# A nanobody against a YceI-like domain protein

The target is a lipid/polyisoprenoid-binding YceI-like domain-containing protein from an Acidobacteriota bacterium, and the binder is a 114-residue nanobody. All structures and binding effects here are computed estimates, which only experiments could confirm.

Target sequence: MKRETAFIAAVAIAAALPACEYFDKGPTTPAASPRPGTAALSIAVAPDPLKILWVCPVADTYCYGSLDSTVTVTETAGVGGRVDNVDFTVRDALLGIELTTLHLSSEDIKAKAGTNRIEAMGKLAVRPIVEGYPVKKDIPRPSLNIDISVQVTDDKGNVVKQTKRVPVA

Starting nanobody: QVQLVETGGGLVQPGGSLRLSCTASGFRFRIHVMTWYRQAPGKQRELVAVISSSGSETNYTDSVRGRFTISRDNTKNMVYLQMNSLKPEDTAVYYCNVLYGDSWGQGTQVTVSS

Here is the predicted structure of the unmutated complex.
């Protein structure tokens, strides 16, 4: 399955905001104020911009870049949930092409962070190490971006996604 | 050491098709973004197509978009370029490489001529 127009791999946020389950919504008379019923996520990365560590083995014609960062997800609407996955996509900033993706499943997150839950108004931090993208030793290092995508199924059953693009210095 | 062997070129009439193959060795193929370049006589080598390491994303230069398809087989360490609706301006030596690589194979000649 090839995406021939894949200059951009941005993950669209598909939010569902049920204010009430099966009734509500007077069709002609506005009466109800919306209530927050869906988790809201923000993503912080340290360091920002990210610093890449290049390893250049003597017996190899390539250097390999790695990123060691702390990614903190904060819930800001008062609805907790289970973190379904966190994806880290390293992109060539010029060509827009994915160079590599680290996918952390809910189980990976629990193993790394001690929990796969983000509590209402709480935080969850993971420290991914993304490595292995080769660049020839004798050429300039490419300009890179990291797309960080987080999906949460909140305690009201909504699937919430948030994506942050972070440049690499 | 990196080795790249391009095959599948030939002489074809305008509107014809060719499939180029690239056999790669000497490096961890499956983690590299792979590319096809071409070089026409008297011109600089130009990027034609790029494919992500998993094969999930591709990109093309505008002159070939919709006519050429890059693909890869990570179990065989191979990259392919399917070229359809060939035009005389597609005449060139075609090379595969890793993205940002500068170790080149011999390339394979594609000639589109009536």
């Amino acid at each position: 399955m090839k995406r021939e127009t894949a200059f951009i791999a941005a993950v669209a946020i598909a939010a569902a905001l049920p204010a009430c389950e099966y009734f509500d919504k007077g069709p002609t008379t506005p009466a109800a104020s919306p209530r927050p019923g869906t988790a809201a996520l923000s993503i912080a990365v340290a360091p920002d911009p990210l610093k890449i560590l290049w390893v250049c083995p003597v017996a190899d014609t390539y250097c390999y870049g790695s990123l060691d960062s702390t990614v903190t997800v904060t819930e800001t609407a008062g609805v907790g949930g289970r973190v379904d996955n966190v994806d880290f996509t390293v992109r060539d900033a010029l060509l827009g092409i994915e160079l590599t993706t680290l996918h952390l499943s809910s189980e990976d997150i629990k193993a790394k962070a001690g929990t796969n839950r983000i509590e209402a108004m709480g935080k969850l931090a993971v420290r991914p190490i993304v490595e292995g993208y080769p660049v020839k030793k004798d050429i300039p290092r490419p300009s890179l971006n990291i797309d960080i995508s987080v999906q949460v199924t909140d305690d009201k059953g909504n699937v919430v996604k948030q994506t942050k693009r972070v440049p690499v210095a | 050491q990196v080795q790249l062997v391009e095959t599948g070129g030939g002489l074809v009439q305008p509107g014809g098709s060719l499939r180029l193959s690239c056999t790669a060795s000497g490096f961890r193929f499956r983690i590299h973004v792979m590319t096809w370049y071409r070089q026409a006589p008297g011109k600089q080598r130009e990027l034609v197509a790029v494919i992500s390491s998993s094969g999930s994303e591709t990109n093309y230069t505008d002159s070939v978009r919709g006519r050429f398809t890059i693909s890869r087989d990570n179990t065989k360490n191979m990259v392919y370029l399917q070229m359809n609706s060939l035009k005389p301006e597609d005449t060139a030596v075609y090379y595969c490489n890793v993205l940002y690589g500068d170790s080149w194979g011999q390339g394979t000649q594609v000639t589109v001529s009536s």

The site combines strand residues R91, D92 and G96 to L99 with loop residues Y62, L95, Y133 to K136, I139 and P142, a largely hydrophobic surface with scattered charges. Numbering is sequential along each chain and follows no antibody scheme. Each round modifies the best design so far, called the reference, and is compared with it.

## CDR1 and the aromatic patch

Round 1 makes the CDR1 change I31F, and predicted affinity falls sharply. The isoleucine only grazes target Y64, L99, G132 and P134, yet with phenylalanine the nanobody cannot be placed reliably. Such slight contacts do not explain so large a loss.

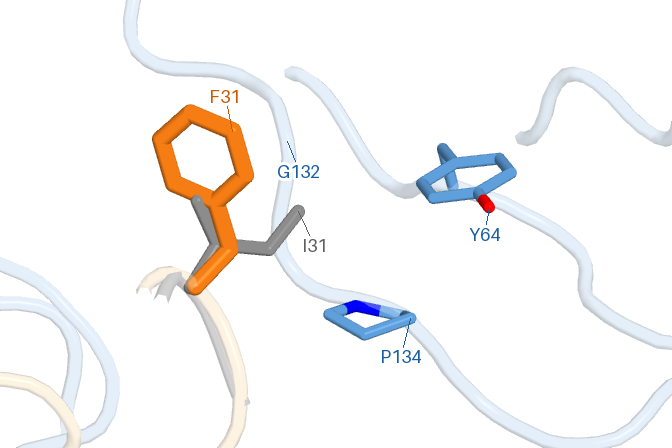
I31F overlaid on the earlier pose near target Y64, G132 and P134, with the old side chain gray, the new one orange and target residues blue. These views use one predicted model apiece and draw its polar contacts as dashes; only those that persist from model to model count as bonds in the text.

Round 2 tries H32F, next door, which is predicted to strengthen binding. The histidine rests against target Y62 and P134; phenylalanine keeps both and adds Y133. A less polar ring probably suits this patch of tyrosines and proline better. In CDR3, binder Y100 also gains a main-chain hydrogen bond with target K136. This design becomes the reference.

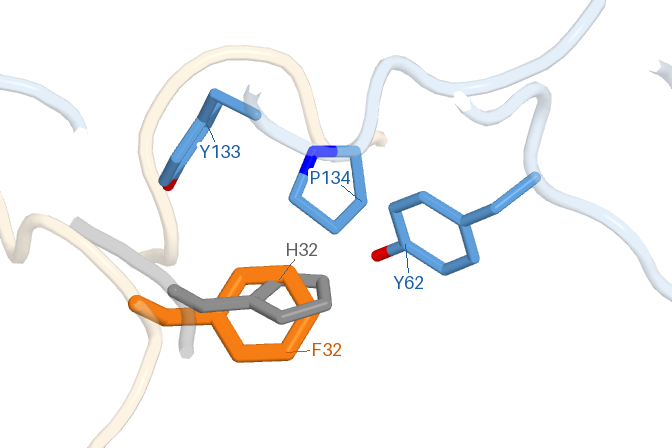
H32F with target Y62, Y133 and P134.

## The strands and neighbouring loops

Round 3 pairs S52T in CDR2 with D102S in CDR3, and the predicted effect is negative. Position 52 trades contact with target I97 for E98, and binder E57 loses I97 too. At 102, a salt bridge to target K136 becomes a hydrogen bond, although the unfavorable proximity to target D138's negative charge goes away. Either the lost hydrophobic contact or the lost charge pair could be responsible.

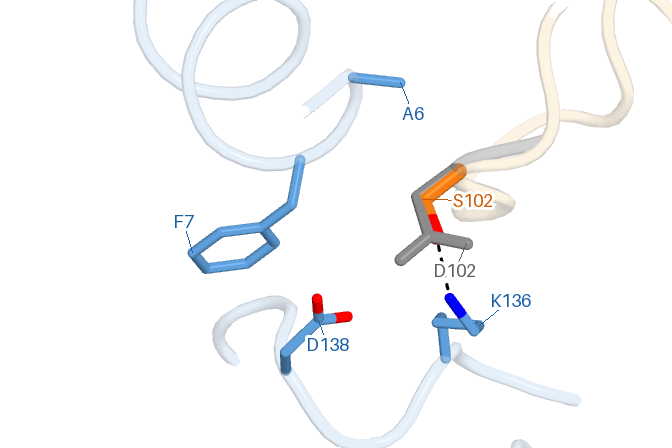
D102S near target A6, F7, K136 and D138, with the old binder overlaid on the new pose.

With V33A in CDR1 and E57D in CDR2, round 4 is less likely to bind, by the model. Alanine keeps valine's contact and backbone hydrogen bond with target Y133 but no longer reaches target L99. Aspartate preserves the salt bridge to target R91 and the bond to the E98 backbone, while giving up packing against E98. Binder S56 gains a hydrogen bond to that glutamate, but binder S52 loses target I97 and binder D102 its salt bridge. Shorter side chains may simply leave the interface less well filled.

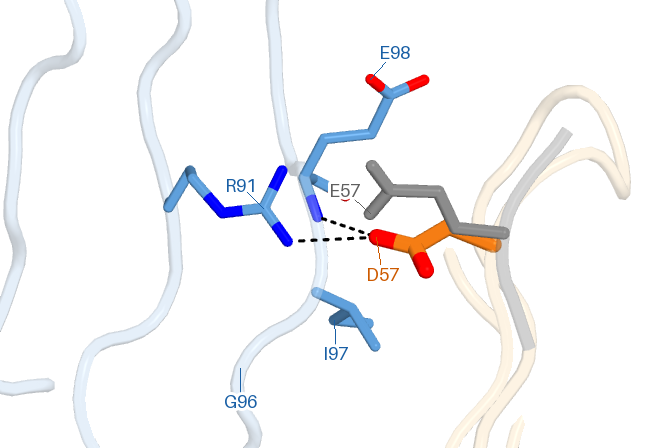
E57D with target R91, G96, I97 and E98.

Round 5 combines V33Y with Y100P in CDR3, and predicted affinity falls steeply. No dependable complex emerges. In the reference, binder Y100 hydrogen-bonds to target D92, lies against Y133, V135, I139 and P142, and pairs its backbone with K136. Proline lacks the ring's reach, the hydroxyl and a backbone NH, while tyrosine at 33 may crowd the space valine fills. Their effects cannot be separated.

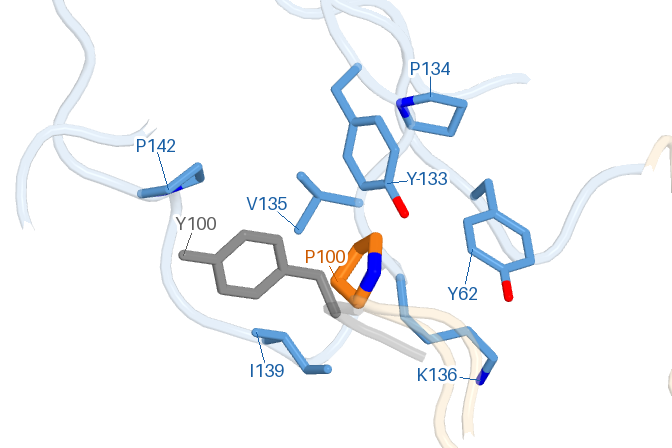
Y100P overlaid on the earlier pose near target Y62, Y133 to K136, I139 and P142.

Round 6 brings I31R and F32W into CDR1, a pair predicted to be helpful. Arginine, like isoleucine, only brushes target Y133. Tryptophan meets the same target Y62, Y133 and P134 as phenylalanine, and its broader ring may cover them better, though neither change is tested alone. Elsewhere, binder E57 loses target I97, and binder D102 is no longer close to target D138. Both changes enter the reference.

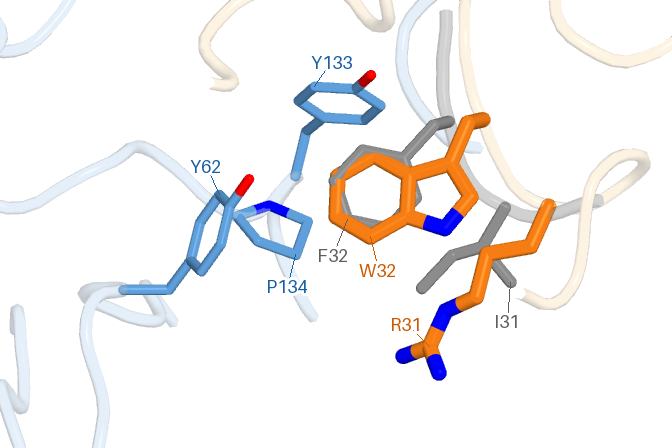
F32W and I31R with target Y62, Y133 and P134.

In round 7, E57R in CDR2 is predicted to weaken binding greatly. The glutamate forms a salt bridge with target R91 and a hydrogen bond to the E98 backbone; with arginine, the model finds no convincing placement. A positive charge might seem attractive beside target E98, but it would also face R91, which appears to be the more important partner.

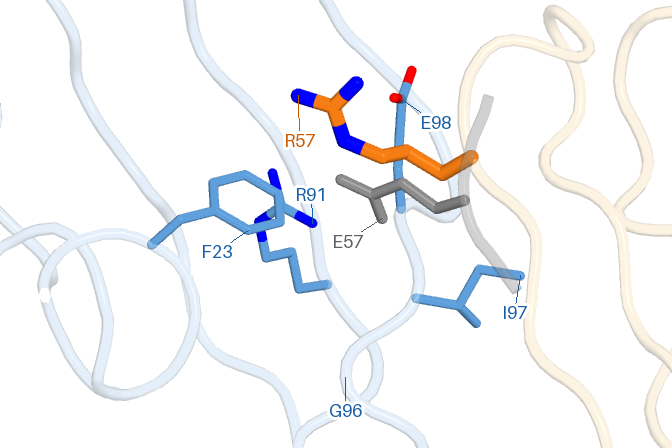
E57R with target F23, R91, G96, I97 and E98.

## CDR3 and the contacts flanking it

Round 8 tests R31M in CDR1 with Y100K in CDR3, and the predicted effect is strongly negative. The binding mode becomes uncertain. Binder R31 has little contact to lose, so suspicion falls on the lysine, which could in principle pair with target D92 but offers no flat ring to the hydrophobic residues nearby. Position 31 cannot be cleared, given round 1.

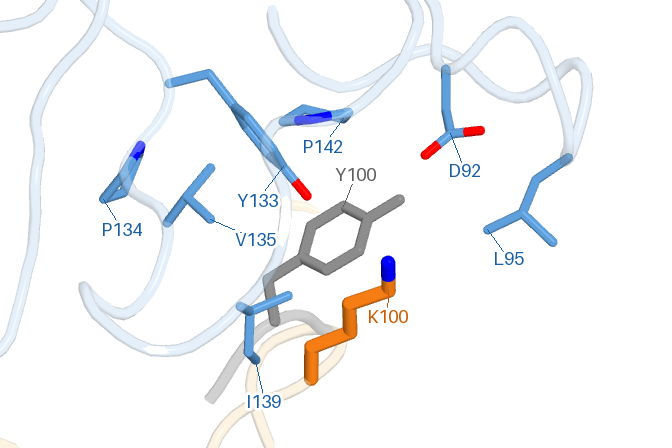
Y100K with target D92, L95, Y133, P134, V135, I139 and P142.

Round 9 changes adjacent CDR3 residues, L99V and Y100M, and is predicted to be very harmful. Again there is no reliable complex to inspect. Binder L99 had touched target L95 and Y133, with a backbone hydrogen bond to the latter. Valine shortens that reach, and methionine at 100 loses the ring and hydroxyl. Hydrophobicity alone seems insufficient for this pair.

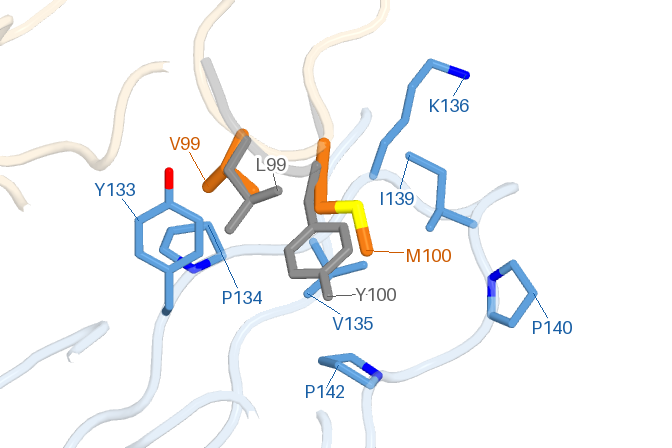
Y100M and L99V overlaid on the earlier pose near target Y133 to K136, I139, P140 and P142.

For round 10, with W32Y in CDR1 and E57Y in CDR2, predicted affinity drops a long way. The model cannot settle on a binding mode. Tyrosine at 32 is still aromatic and might serve the patch at target Y62, Y133 and P134, whereas tyrosine at 57 cannot form the salt bridge to target R91. The latter is the likelier cause, though it is not isolated.

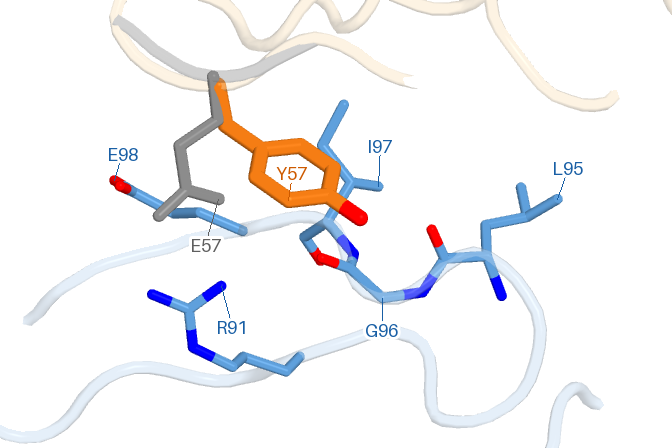
E57Y overlaid on the earlier pose near target R91 and L95 to E98.

Round 11 makes Y100D alone, and the nanobody is far less likely to bind, by the model. It moves, and the aspartate forms a salt bridge with target R3, keeping only I139 of the tyrosine's partners. Binder L99 loses its hydrogen bond to target Y133. In the framework, binder Y37 and R45 meet target M1, and binder L47 leaves target L95 for F7. These new contacts apparently do not replace a ring seated among hydrophobic residues, and an acid is a poor match for target D92.

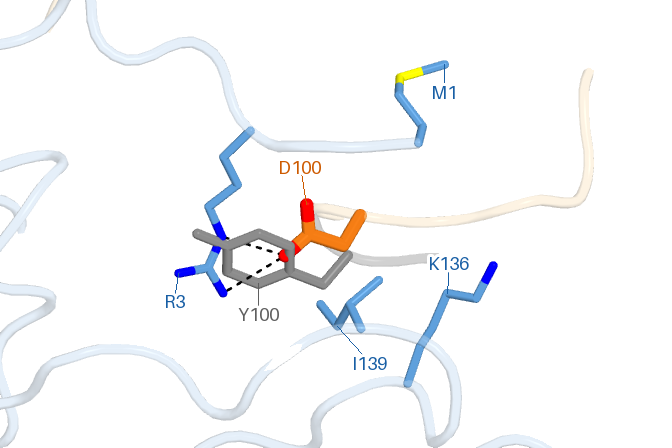
Y100D near target M1, R3, K136 and I139, with the old binder overlaid on the new pose.

Round 12 introduces S52N in CDR2 and G101A in CDR3, and predicted affinity rises. Asparagine retains serine's contact with target I97 and also lies against E98 and hydrogen-bonds to it. Glycine only skims target Y62 and I139, whereas alanine's methyl sits against Y62. Both additions plausibly help, despite binder L47 losing contact with target L95 and binder D102 its packing against K136. The pair is carried forward as the reference.

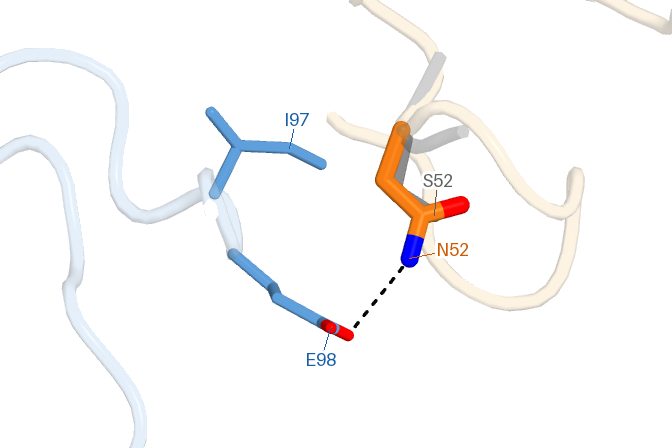
S52N with target I97 and E98.

Round 13 applies Y100D to this reference, and it is predicted to weaken binding severely. This time no trustworthy placement appears. The contacts added at 52 and 101 evidently cannot compensate for the tyrosine's hold on target D92 and the surrounding hydrophobic residues.

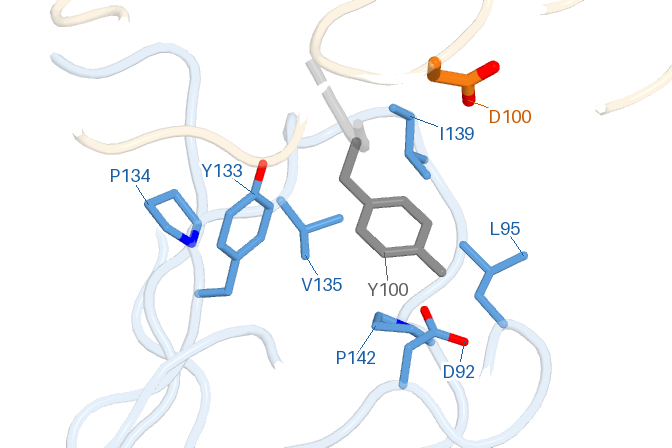
Y100D overlaid on the earlier pose near target D92, L95, Y133, P134, V135, I139 and P142.

## CDR2 along the edge of the site

Round 14 puts T58F and N59L into CDR2, and the predicted effect is negative. Threonine hardly meets target I97, while phenylalanine reaches target R3. Leucine touches target L95 but cannot make asparagine's hydrogen bond to that residue's backbone. The nanobody repositions, and binder W32 loses target Y62, so the new hydrophobic contacts may come at the expense of the aromatic patch.

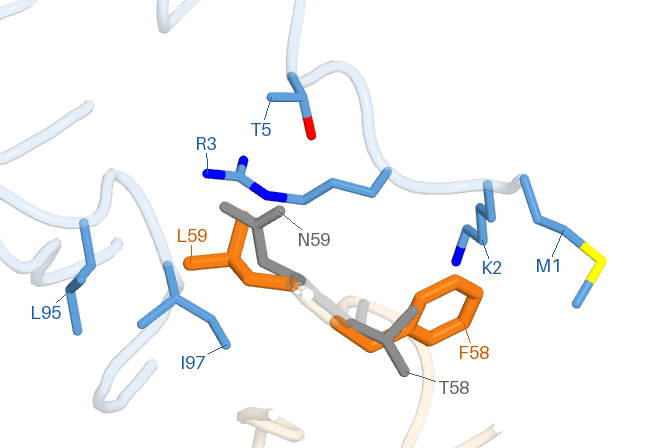
N59L and T58F near target M1, K2, R3, T5, L95 and I97, with the old binder overlaid on the new pose.

S56L, in round 15, leaves predicted affinity about the same. This CDR2 serine is only at the fringe of target E98, and leucine finds no consistent partner. The binder shifts and its Y100 loses target I139, with little apparent cost. Position 56 seems peripheral, and the reference stands.

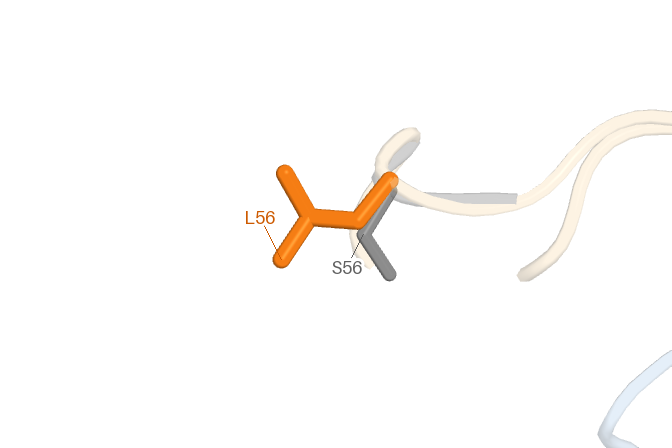
S56L, with the old binder overlaid on the new pose and no target residue near enough to draw.

Round 16 joins S56Q to N59V, a combination predicted to be harmless but no improvement. Glutamine also makes no lasting contact. Valine exchanges the hydrogen bond to the target L95 backbone for nonpolar contact with L95 and I97, and binder Y100 again loses target I139. That hydrogen bond therefore looks replaceable, and its loss alone is unlikely to explain round 14. The reference is unchanged.

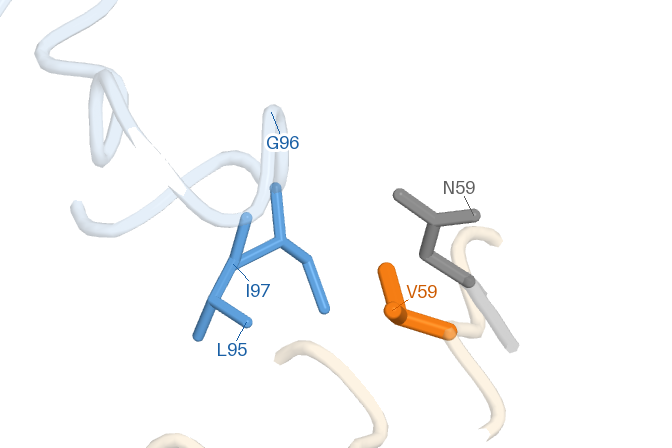
N59V with target L95, G96 and I97.

Round 17 combines I51L in CDR2 with Y100V in CDR3, and predicted affinity falls sharply. The model gives no credible arrangement. Binder I51 has only marginal contact with target I97, though it could matter to the loop's shape. The stronger suspect is valine at 100, too short to span the tyrosine's hydrophobic partners and without a hydroxyl for target D92.

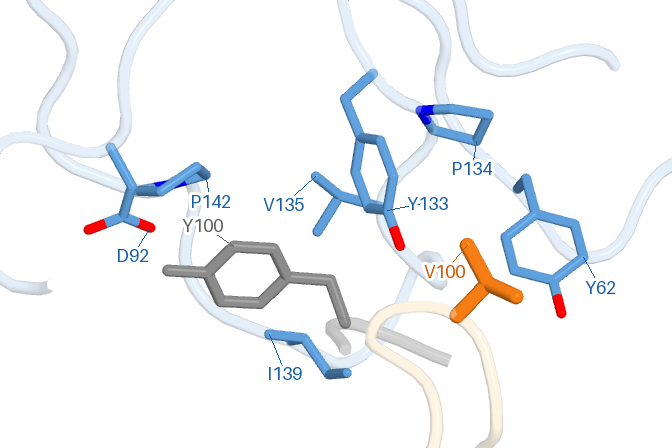
Y100V overlaid on the earlier pose near target Y62, D92, Y133, P134, V135, I139 and P142.

## The assembled interface

The best design is that of round 12, carrying I31R, H32W, S52N and G101A. Its interface is modelled with confidence, and it is predicted to bind far better than the starting nanobody.

Final nanobody: QVQLVETGGGLVQPGGSLRLSCTASGFRFRRWVMTWYRQAPGKQRELVAVINSSGSETNYTDSVRGRFTISRDNTKNMVYLQMNSLKPEDTAVYYCNVLYADSWGQGTQVTVSS

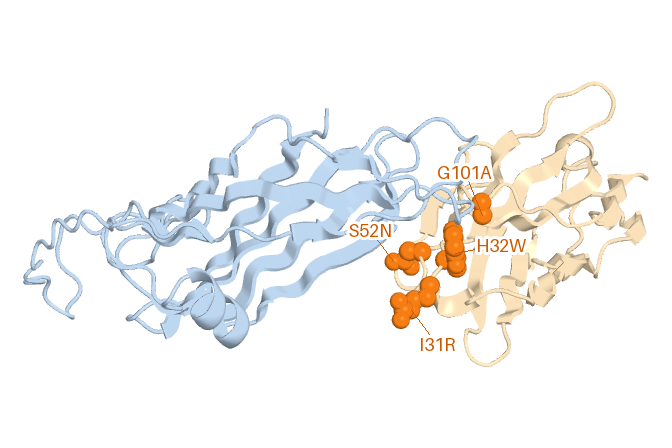
The final complex, with the target pale blue, the binder pale orange and the side chains that differ from the start as orange spheres.

## What this target wants from a binder

The predictions favor tyrosine at binder position 100, with its ring among target Y133, V135, I139 and P142 and a hydrogen bond to D92. Every design replacing it fares much worse, although only aspartate is tested alone. They also favor phenylalanine or tryptophan at 32 against target Y62, Y133 and P134, and glutamate at 57 facing target R91.

Around these, the favored design keeps hydrophobic V33, V50 and L99 against target L99, I97 and L95, respectively, with binder residues 33 and 99 making backbone hydrogen bonds to target Y133. Asparagine at 52, reaching target E98, and alanine at 101, against target Y62, are favored as a pair. Position 56 is permissive, and 59 accommodates asparagine or valine.

The predictions argue against an acid at 100, a positive charge at 57 and phenylalanine at 31. Less certainly, they discourage shrinking or greatly enlarging V33, and bulky additions at 58 and 59 that draw the nanobody toward the target's N-terminus.